# Shaping a nanobody against a TNT domain

The target is a TNT domain-containing protein from Burkholderiaceae, and the sequence here may cover just one of its domains.

Target sequence: MAGFGASKTVDVVSEAANSTSTSTAIQTYWPPNSGFFTQPVNQTLEAGTVVSRYGGFYDASGNFVDYGNFVAPADIPYGMRALPPGTDASKPLSVYQVVTPIQNVPTGPASPWFGELGLGTQHQLPLTIQDYLDSGALQLLNRTNPTK

Starting nanobody: QVQLQESGGGLVQPGGSLRLSCAASGFTSSNIVMGWFRQAPGKEREFVAASNESVGRTNYADSVKGRFTISTDNAKNTVYLQMNSLNSGDTAVYYCAAGDGRFGDLDILDDYHYWGQGTQVTVSS

Predicted structure:
Amino acid sequence: MAGFGASKTVDVVSEAANSTSTSTAIQTYWPPNSGFFTQPVNQTLEAGTVVSRYGGFYDASGNFVDYGNFVAPADIPYGMRALPPGTDASKPLSVYQVVTPIQNVPTGPASPWFGELGLGTQHQLPLTIQDYLDSGALQLLNRTNPTK
Amino acid sequence: QVQLQESGGGLVQPGGSLRLSCAASGFTSSNIVMGWFRQAPGKEREFVAASNESVGRTNYADSVKGRFTISTDNAKNTVYLQMNSLNSGDTAVYYCAAGDGRFGDLDILDDYHYWGQGTQVTVSS
Repeated sequence: MAGFGASKTVDVVSEAANSTSTSTAIQTYWPPNSGFFTQPVNQTLEAGTVVSRYGGFYDASGNFVDYGNFVAPADIPYGMRALPPGTDASKPLSVYQVVTPIQNVPTGPASPWFGELGLGTQHQLPLTIQDYLDSGALQLLNRTNPTK
Repeated sequence: QVQLQESGGGLVQPGGSLRLSCAASGFTSSNIVMGWFRQAPGKEREFVAASNESVGRTNYADSVKGRFTISTDNAKNTVYLQMNSLNSGDTAVYYCAAGDGRFGDLDILDDYHYWGQGTQVTVSS
């Protein structure tokens, strides 16, 4: 299990005879490796694939906009996504269907982080959600706006 | 630990130009969004410009479009804000910020977790 937030866990190996675990290697708030637990493998998201993400916002005109590029298979439970605390309470949840296959998508399990289990599949799309909505490569199926 | 340090602020005449720099360190290869915000006395901190290099997106507040340009130098881990055609409304403390590129929300203040100390820009007539 990976810890996060102000952790002072020592990660640096020093000479064995004089090693101490008091290294000042401080983990960042964000997971390394773009949040992938293991080296991602490129996959194609085929037409018909259903994905979802927490993200996006409504602009001043009331239009939904999402410049993010990470999605997960739609059925991945929230805790397996390893998102920052409060994400499910503050971000809309959008469910999309892939219409045009999306190539070269780094894919792999999410790192355990933010006190969450992780290990659910995440996809790092080459372009933003907005780009795919504009081109029609993704189609919105459902959006649930946050509630308290 | 991500650390952000702004520089390049100062006093400038109306119509002048200034280039702000933000040196970033402590990144571990996570997707990072870099942004600039500003806060004038008595006002709330407001969005100025942001860049997510991993997806090639930039965004600007309407009040600065065409006058300000955000850019990056990845070899130096530095983000810049070129400010042209400055006016008195641009007087503020300017803050550099870093956020999670996985969200892609470029202008939402609450999505930025790391902040610099700020640099003062004063446009005097």

The site is largely made of loops. On the target, it spans the aromatic pair Y29 and W30, a stretch around Y67 and F70, and a patch where F57 lies near the charged K91. The nanobody reaches it with all three binding loops, CDR1, CDR2 and CDR3. Numbering runs sequentially along each chain, without an antibody scheme.

All structures and binding outcomes here are computed, and none has been tested by experiment. Each mutant is compared with the parent sequence, the best design up to that point, and swaps always name binder residues.

## The target's W30 and Y67 loops

Swapped into the parent sequence, I32->V, V33->A and E53->W impair predicted binding. The binder's I32 only grazes target W30, and the other positions have no steady contact. The mutant has no reliable pose, perhaps because these residues support the shape of the binder's loops.

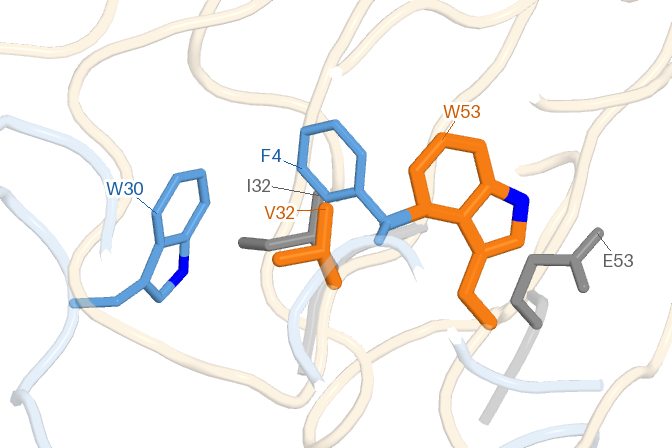
The I32->V and E53->W swaps near target F4 and W30, with old side chains gray, new ones orange and target residues blue. Dashes in these pictures mark polar contacts in a single prediction; the description keeps to bonds found in a majority of the models.

Predicted binding for the N31->G and H113->F mutant is weaker than for the parent. In CDR1, N31 hydrogen bonds to target S34 and rests against target F70, while H113 in CDR3 lies on target Y29 and W30. Glycine has no side chain to offer, which may be why no convincing pose emerges, though either swap could be responsible.

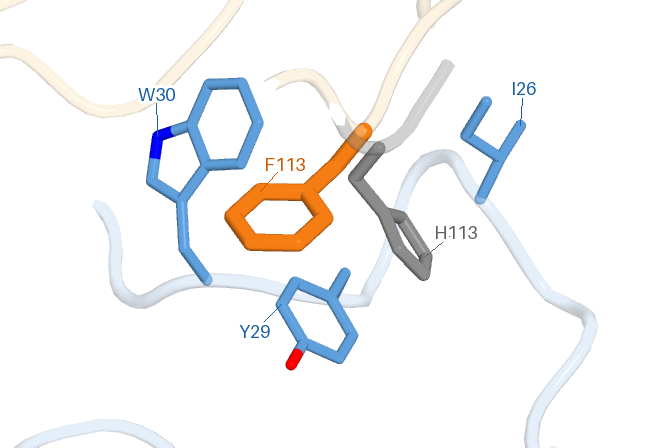
The H113->F swap beside target I26, Y29 and W30.

With T28->Q, R57->Y and G99->S installed, the nanobody is expected to bind about as well as the parent. In CDR2, tyrosine gives up arginine's salt bridge to target D131, but keeps the packing on target Y67 and T128 and adds a hydrogen bond to Y67. That may be an even trade. The other swapped positions remain marginal contacts.

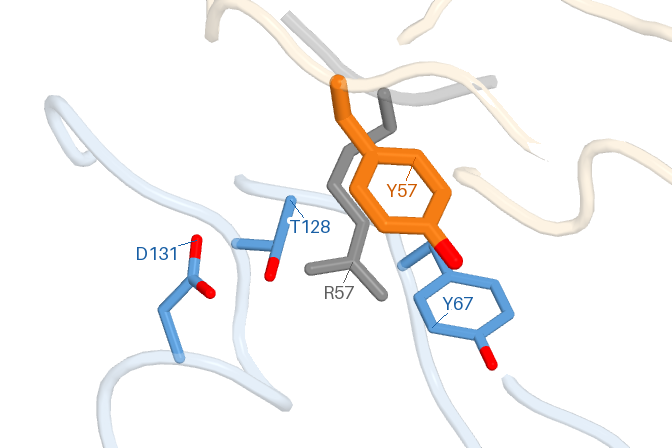
The R57->Y swap with target Y67, T128 and D131.

Together, R102->M and Y114->L weaken modelled binding. These CDR3 residues hydrogen bond to the target backbone, R102 at R53 and Y114 at Y29, and both lean on target aromatic rings. The replacements are hydrophobic and lack polar tips, a possible reason the mutant finds no dependable pose.

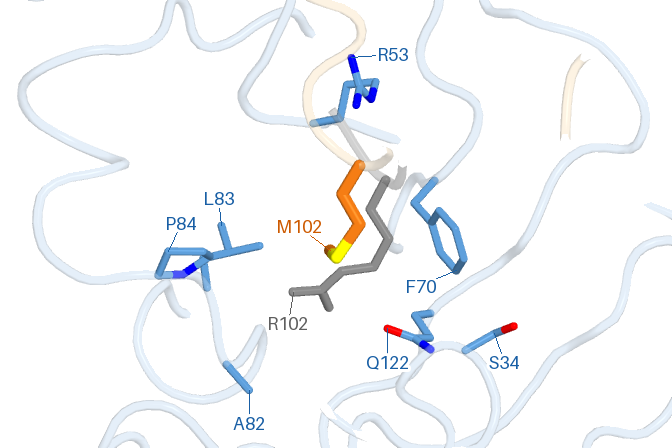
The R102->M swap among target residues including R53, F70 and Q122.

## Around the target's K91 and S34

Computed binding for the D105->T and D111->G mutant seems level with the parent. Both CDR3 aspartates form salt bridges with target K91, and D105 also hydrogen bonds to the backbone of target G56, though it sits near the like charge of target D66. Neither replacement holds a steady contact. The pose shifts and the binder's F47 and N52 pick up target Y67, which may compensate.

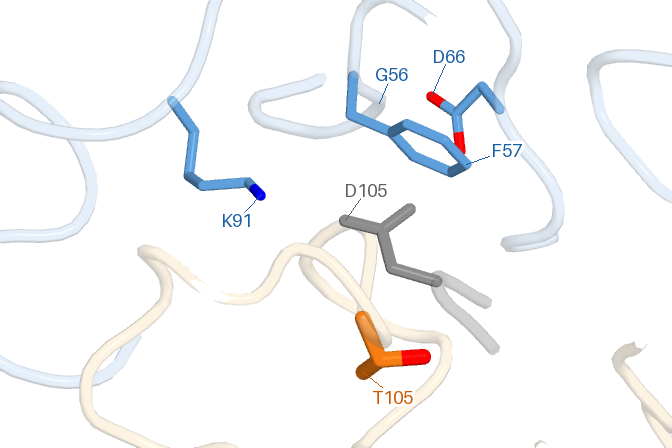
The D105->T swap with target G56, F57, D66 and K91.

With D107->I and H113->N, the nanobody is predicted to be an equivalent binder. The pose moves, yet position 107 still lies against target F57, and position 113 against target Y29 and W30. These CDR3 contacts appear to tolerate quite different side chains.

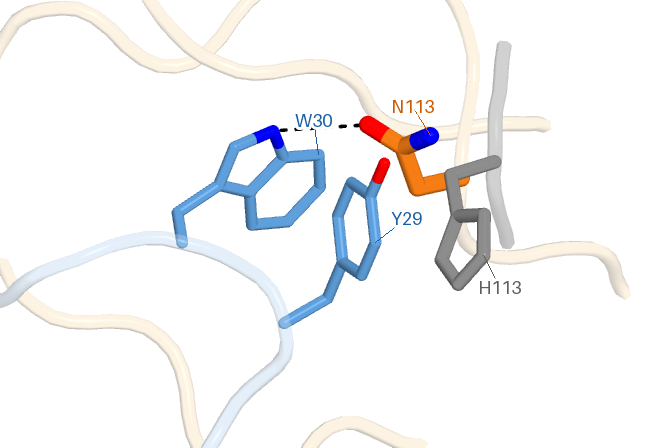
The H113->N swap beside target Y29 and W30.

Introducing N31->R and D111->Q sharply reduces predicted binding, and the pose becomes uncertain. Glutamine cannot keep the salt bridge to target K91, but the earlier mutant with glycine there held level. Suspicion therefore leans toward the long, charged arginine replacing a compact asparagine beside target S34.

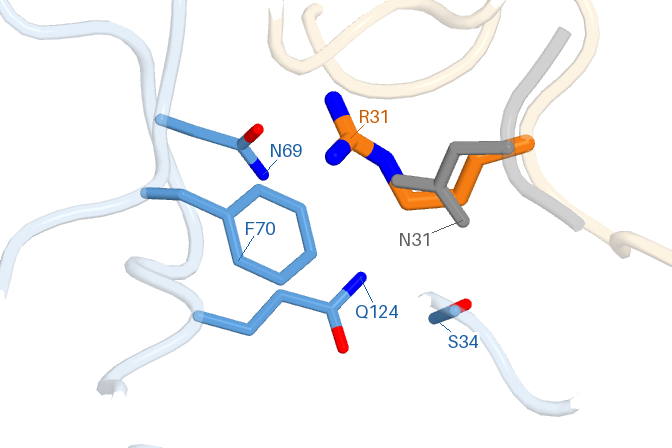
The N31->R swap, overlaid on the parent's pose, with target S34, N69, F70 and Q124.

Binding for the S30->P and D111->T mutant is modelled as weaker than the parent's, with no trustworthy pose. The binder's S30 only brushes target S34, but proline restricts the backbone and could distort CDR1. Threonine also removes the charge that pairs with target K91, so the cause stays open.

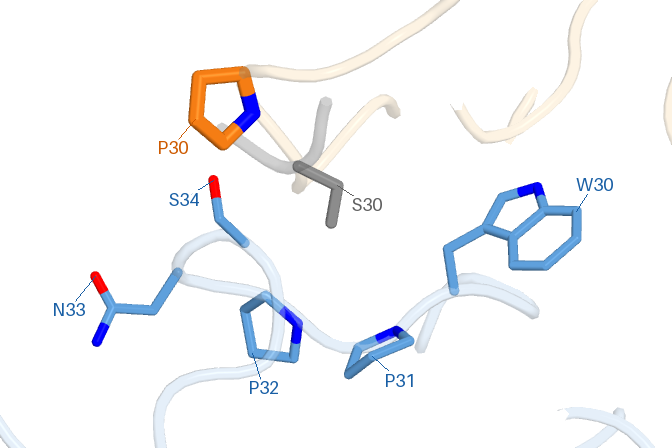
The S30->P swap, overlaid on the parent's pose, beside the target loop from W30 to S34.

## The target's F70 and the flanking loops

Carrying R102->Y and G104->T, the nanobody should bind much like the parent in the model. Tyrosine loses arginine's hydrogen bond to the backbone of target R53, but stays on target F70 and reaches target L83. Position 104 loses its faint contact, while the binder's F103 meets target P31 in a shifted pose. Added packing may offset the missing bond.

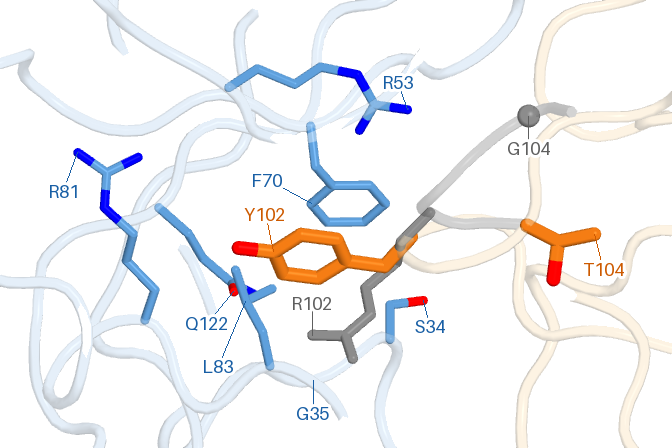
The R102->Y and G104->T swaps among target residues including R53, F70 and L83.

Swapped into the parent, N31->Q and H113->R impair computed binding and leave no clear pose. Glutamine keeps asparagine's amide but extends it, possibly too far for target S34. Arginine also puts a positive charge against target Y29 and W30. Every mutant that changes the binder's N31 has lost ground, though always with another swap present.

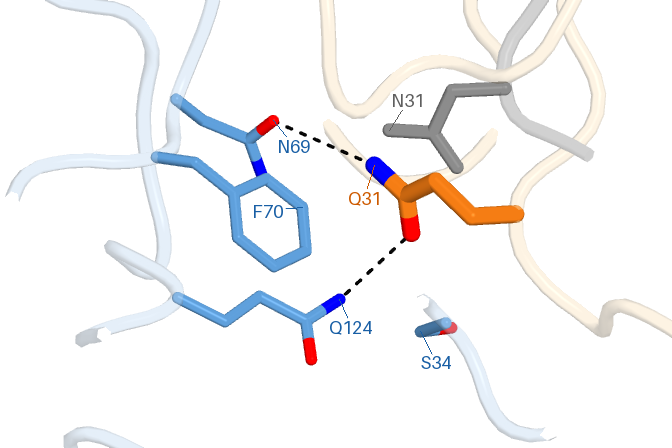
The N31->Q swap with target S34, N69, F70 and Q124.

Predicted binding for the I32->V and D100->I mutant falls far below the parent's. Both binder positions border target W30, with D100 of CDR3 lying against it. A hydrophobic side chain might seem a natural partner for tryptophan, yet no reliable pose forms. The original contacts do not explain such a large drop.

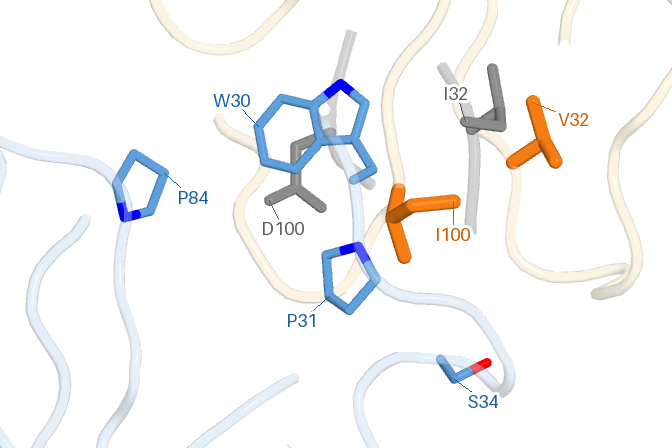
The D100->I and I32->V swaps near target W30, P31, S34 and P84.

With S30->T, R57->E and D105->P installed, the nanobody is expected to be a far poorer binder. Glutamate replaces the salt bridge partner of target D131 with a like charge, and proline removes an acid from target K91 while stiffening CDR3. Either could explain the lack of a settled pose, and the milder CDR1 swap cannot be excluded.

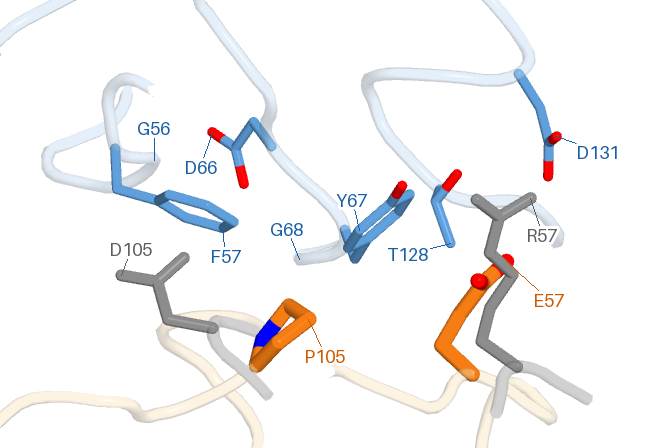
The D105->P and R57->E swaps with target residues including G56, F57, Y67 and D131.

## The target's P84 pocket, N69 and F57

The N52->L and F103->Y swaps greatly boost predicted binding. In CDR3, phenylalanine touches target W30 and P84; in the shifted pose, tyrosine also reaches target P31, L83 and F114. The binder's R102 gains a hydrogen bond to the backbone of target P31. Leucine in CDR2 merely grazes target Y67, so a better-filled hydrophobic pocket is the likelier explanation, although neither swap is tested alone. This mutant becomes the parent.

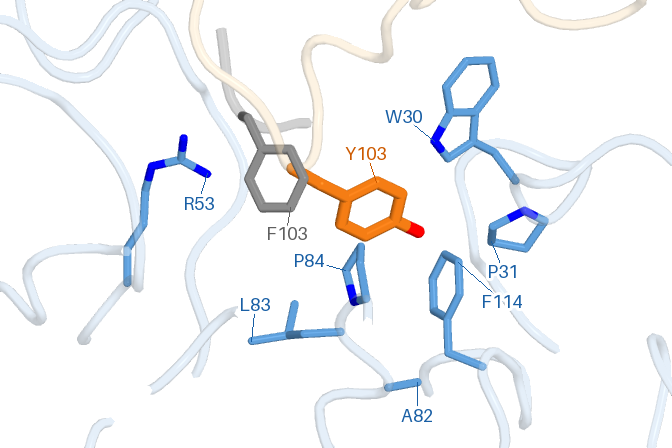
The F103->Y swap among target residues including W30, P31, L83, P84 and F114.

Modelled binding for the L52->Y, G99->A and D107->N mutant is stronger than for the new parent. Tyrosine packs against target N69 and hydrogen bonds to it, a plausible benefit of a long side chain with a polar tip. The binder's N59 also settles on target Y67. Position 99 still skims target W30, and 107 stays on target F57. All three swaps carry forward.

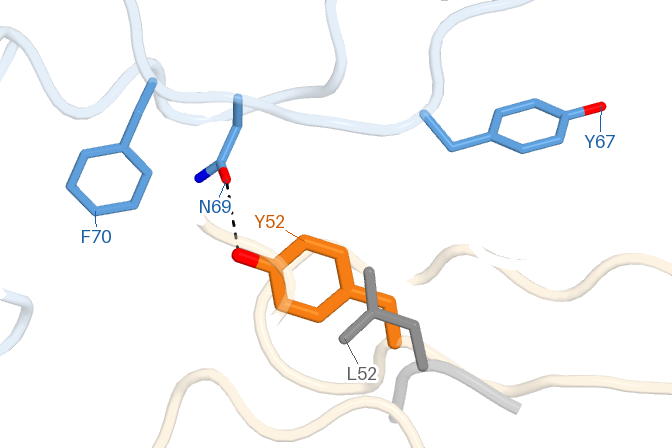
The L52->Y swap with target Y67, N69 and F70.

With D105->T and L106->D, the nanobody is predicted to bind far less well. The new aspartate takes up a salt bridge with target K91, but position 106 leaves target Y67, and threonine loses the hydrogen bond to target G56. As the pose shifts, the binder's Y52 lets go of target N69 and Y103 of target P31. D105->T was tolerated in an earlier setting, so the loss may reflect the leucine's removal or this parent's different fit.

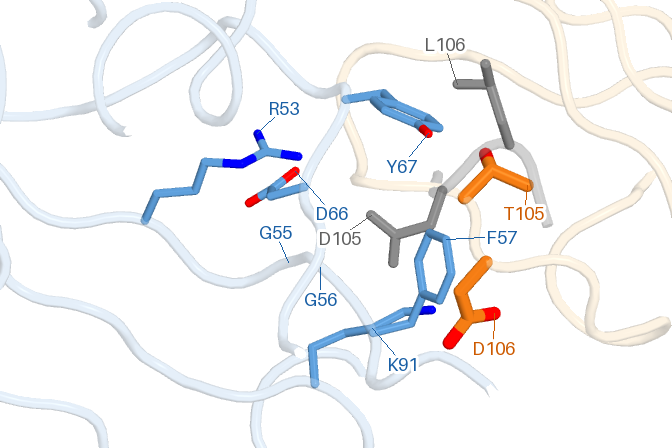
The D105->T and L106->D swaps with target residues including G56, F57, Y67 and K91.

## CDR3 and the target's W30

Swapped into the parent, A98->I and A99->L improve computed binding. Both positions, at the base of CDR3, touch target W30 only lightly before and after, so their added bulk may act by repositioning the loop. In the shifted pose, the binder's R102 exchanges target P31 for hydrogen bonds to target Q122 and the R81 backbone. The binder's S30 also bonds to target S34. This mutant is the new parent.

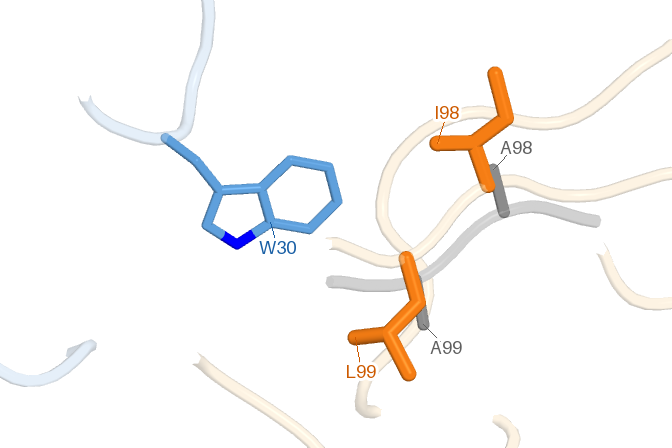
The A98->I and A99->L swaps beside target W30.

Predicted binding for the D100->F, L106->F and Y114->V mutant is lower than for the parent. The phenylalanines keep the existing contacts with target W30 and Y67. Valine, however, loses tyrosine's packing on target Y29 and W30 and its hydrogen bond to the Y29 backbone, and the binder's F27 and H113 lose contacts there too. This fits the earlier Y114->L result, without isolating the cause.

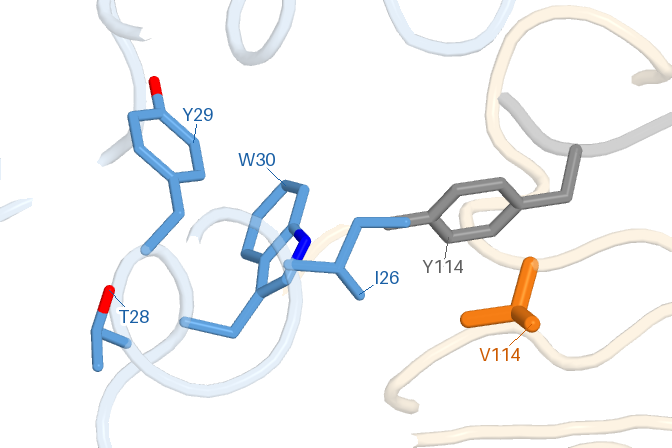
The Y114->V swap with target I26, T28, Y29 and W30.

With R57->W, D100->F and D105->V installed, the nanobody is expected to bind far more weakly, and no credible pose appears. The parent's R57 pairs with target D131, and its D105 now bridges both target R53 and K91. Replacing both with hydrophobic residues probably strips too much polar support, though position 100 may contribute.

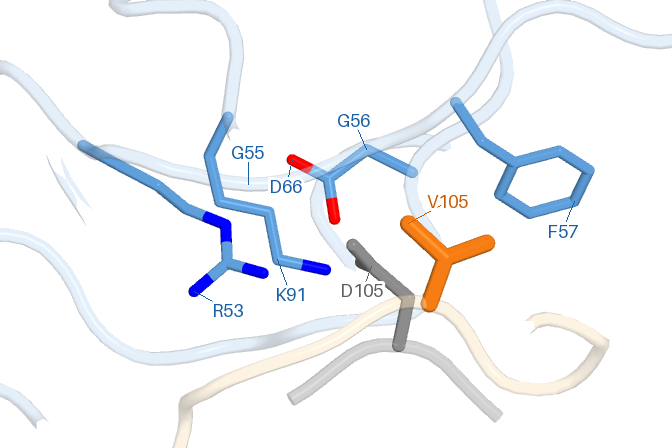
The D105->V swap, overlaid on the parent's pose, with target residues including R53, G56, F57 and K91.

## What this target wants

The best design carries N52->Y, A98->I, G99->L, F103->Y and D107->N relative to the start. Its predicted binding is far stronger, and its interface is modelled with confidence.

Final nanobody: QVQLQESGGGLVQPGGSLRLSCAASGFTSSNIVMGWFRQAPGKEREFVAASYESVGRTNYADSVKGRFTISTDNAKNTVYLQMNSLNSGDTAVYYCAILDGRYGDLNILDDYHYWGQGTQVTVSS

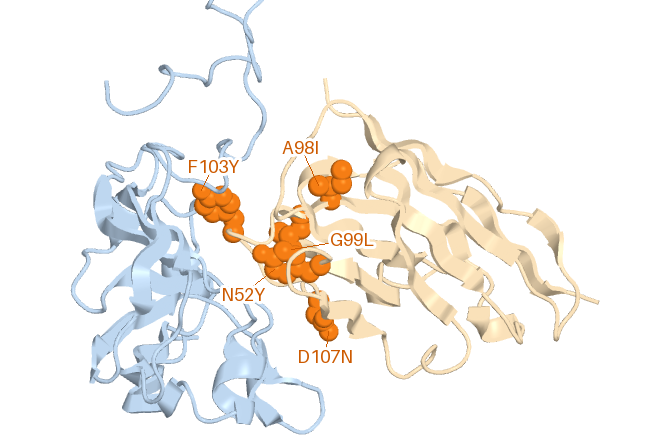
The final complex, with the target pale blue, the binder pale orange and side chains that differ from the start as orange spheres.

The predictions favor tyrosines at three binder positions: 103 in the pocket formed by target W30, P31, L83, P84 and F114, 52 against target N69, and 114 along target Y29 and W30. They also favor bulky hydrophobic residues at 98 and 99, apparently to support CDR3.

Around these, the favored binder keeps a compact N31 by target S34, D100 on target W30 and L106 on target Y67. Its R57 pairs with target D131, R102 hydrogen bonds to target R81 and Q122, and D105 and D111 face target K91. Some of this is negotiable: on the starting design, tyrosine at 57 or 102, or losing both D105 and D111, leaves predicted binding level. Positions 107 and 113 also allow some variation.

The predictions argue against resizing the binder's N31, trimming I32, making D100 hydrophobic, replacing Y114 with an aliphatic residue, putting an acid at 57 or 106, and adding proline at 30 or 105. Since every mutant combines swaps, each of these preferences remains an inference.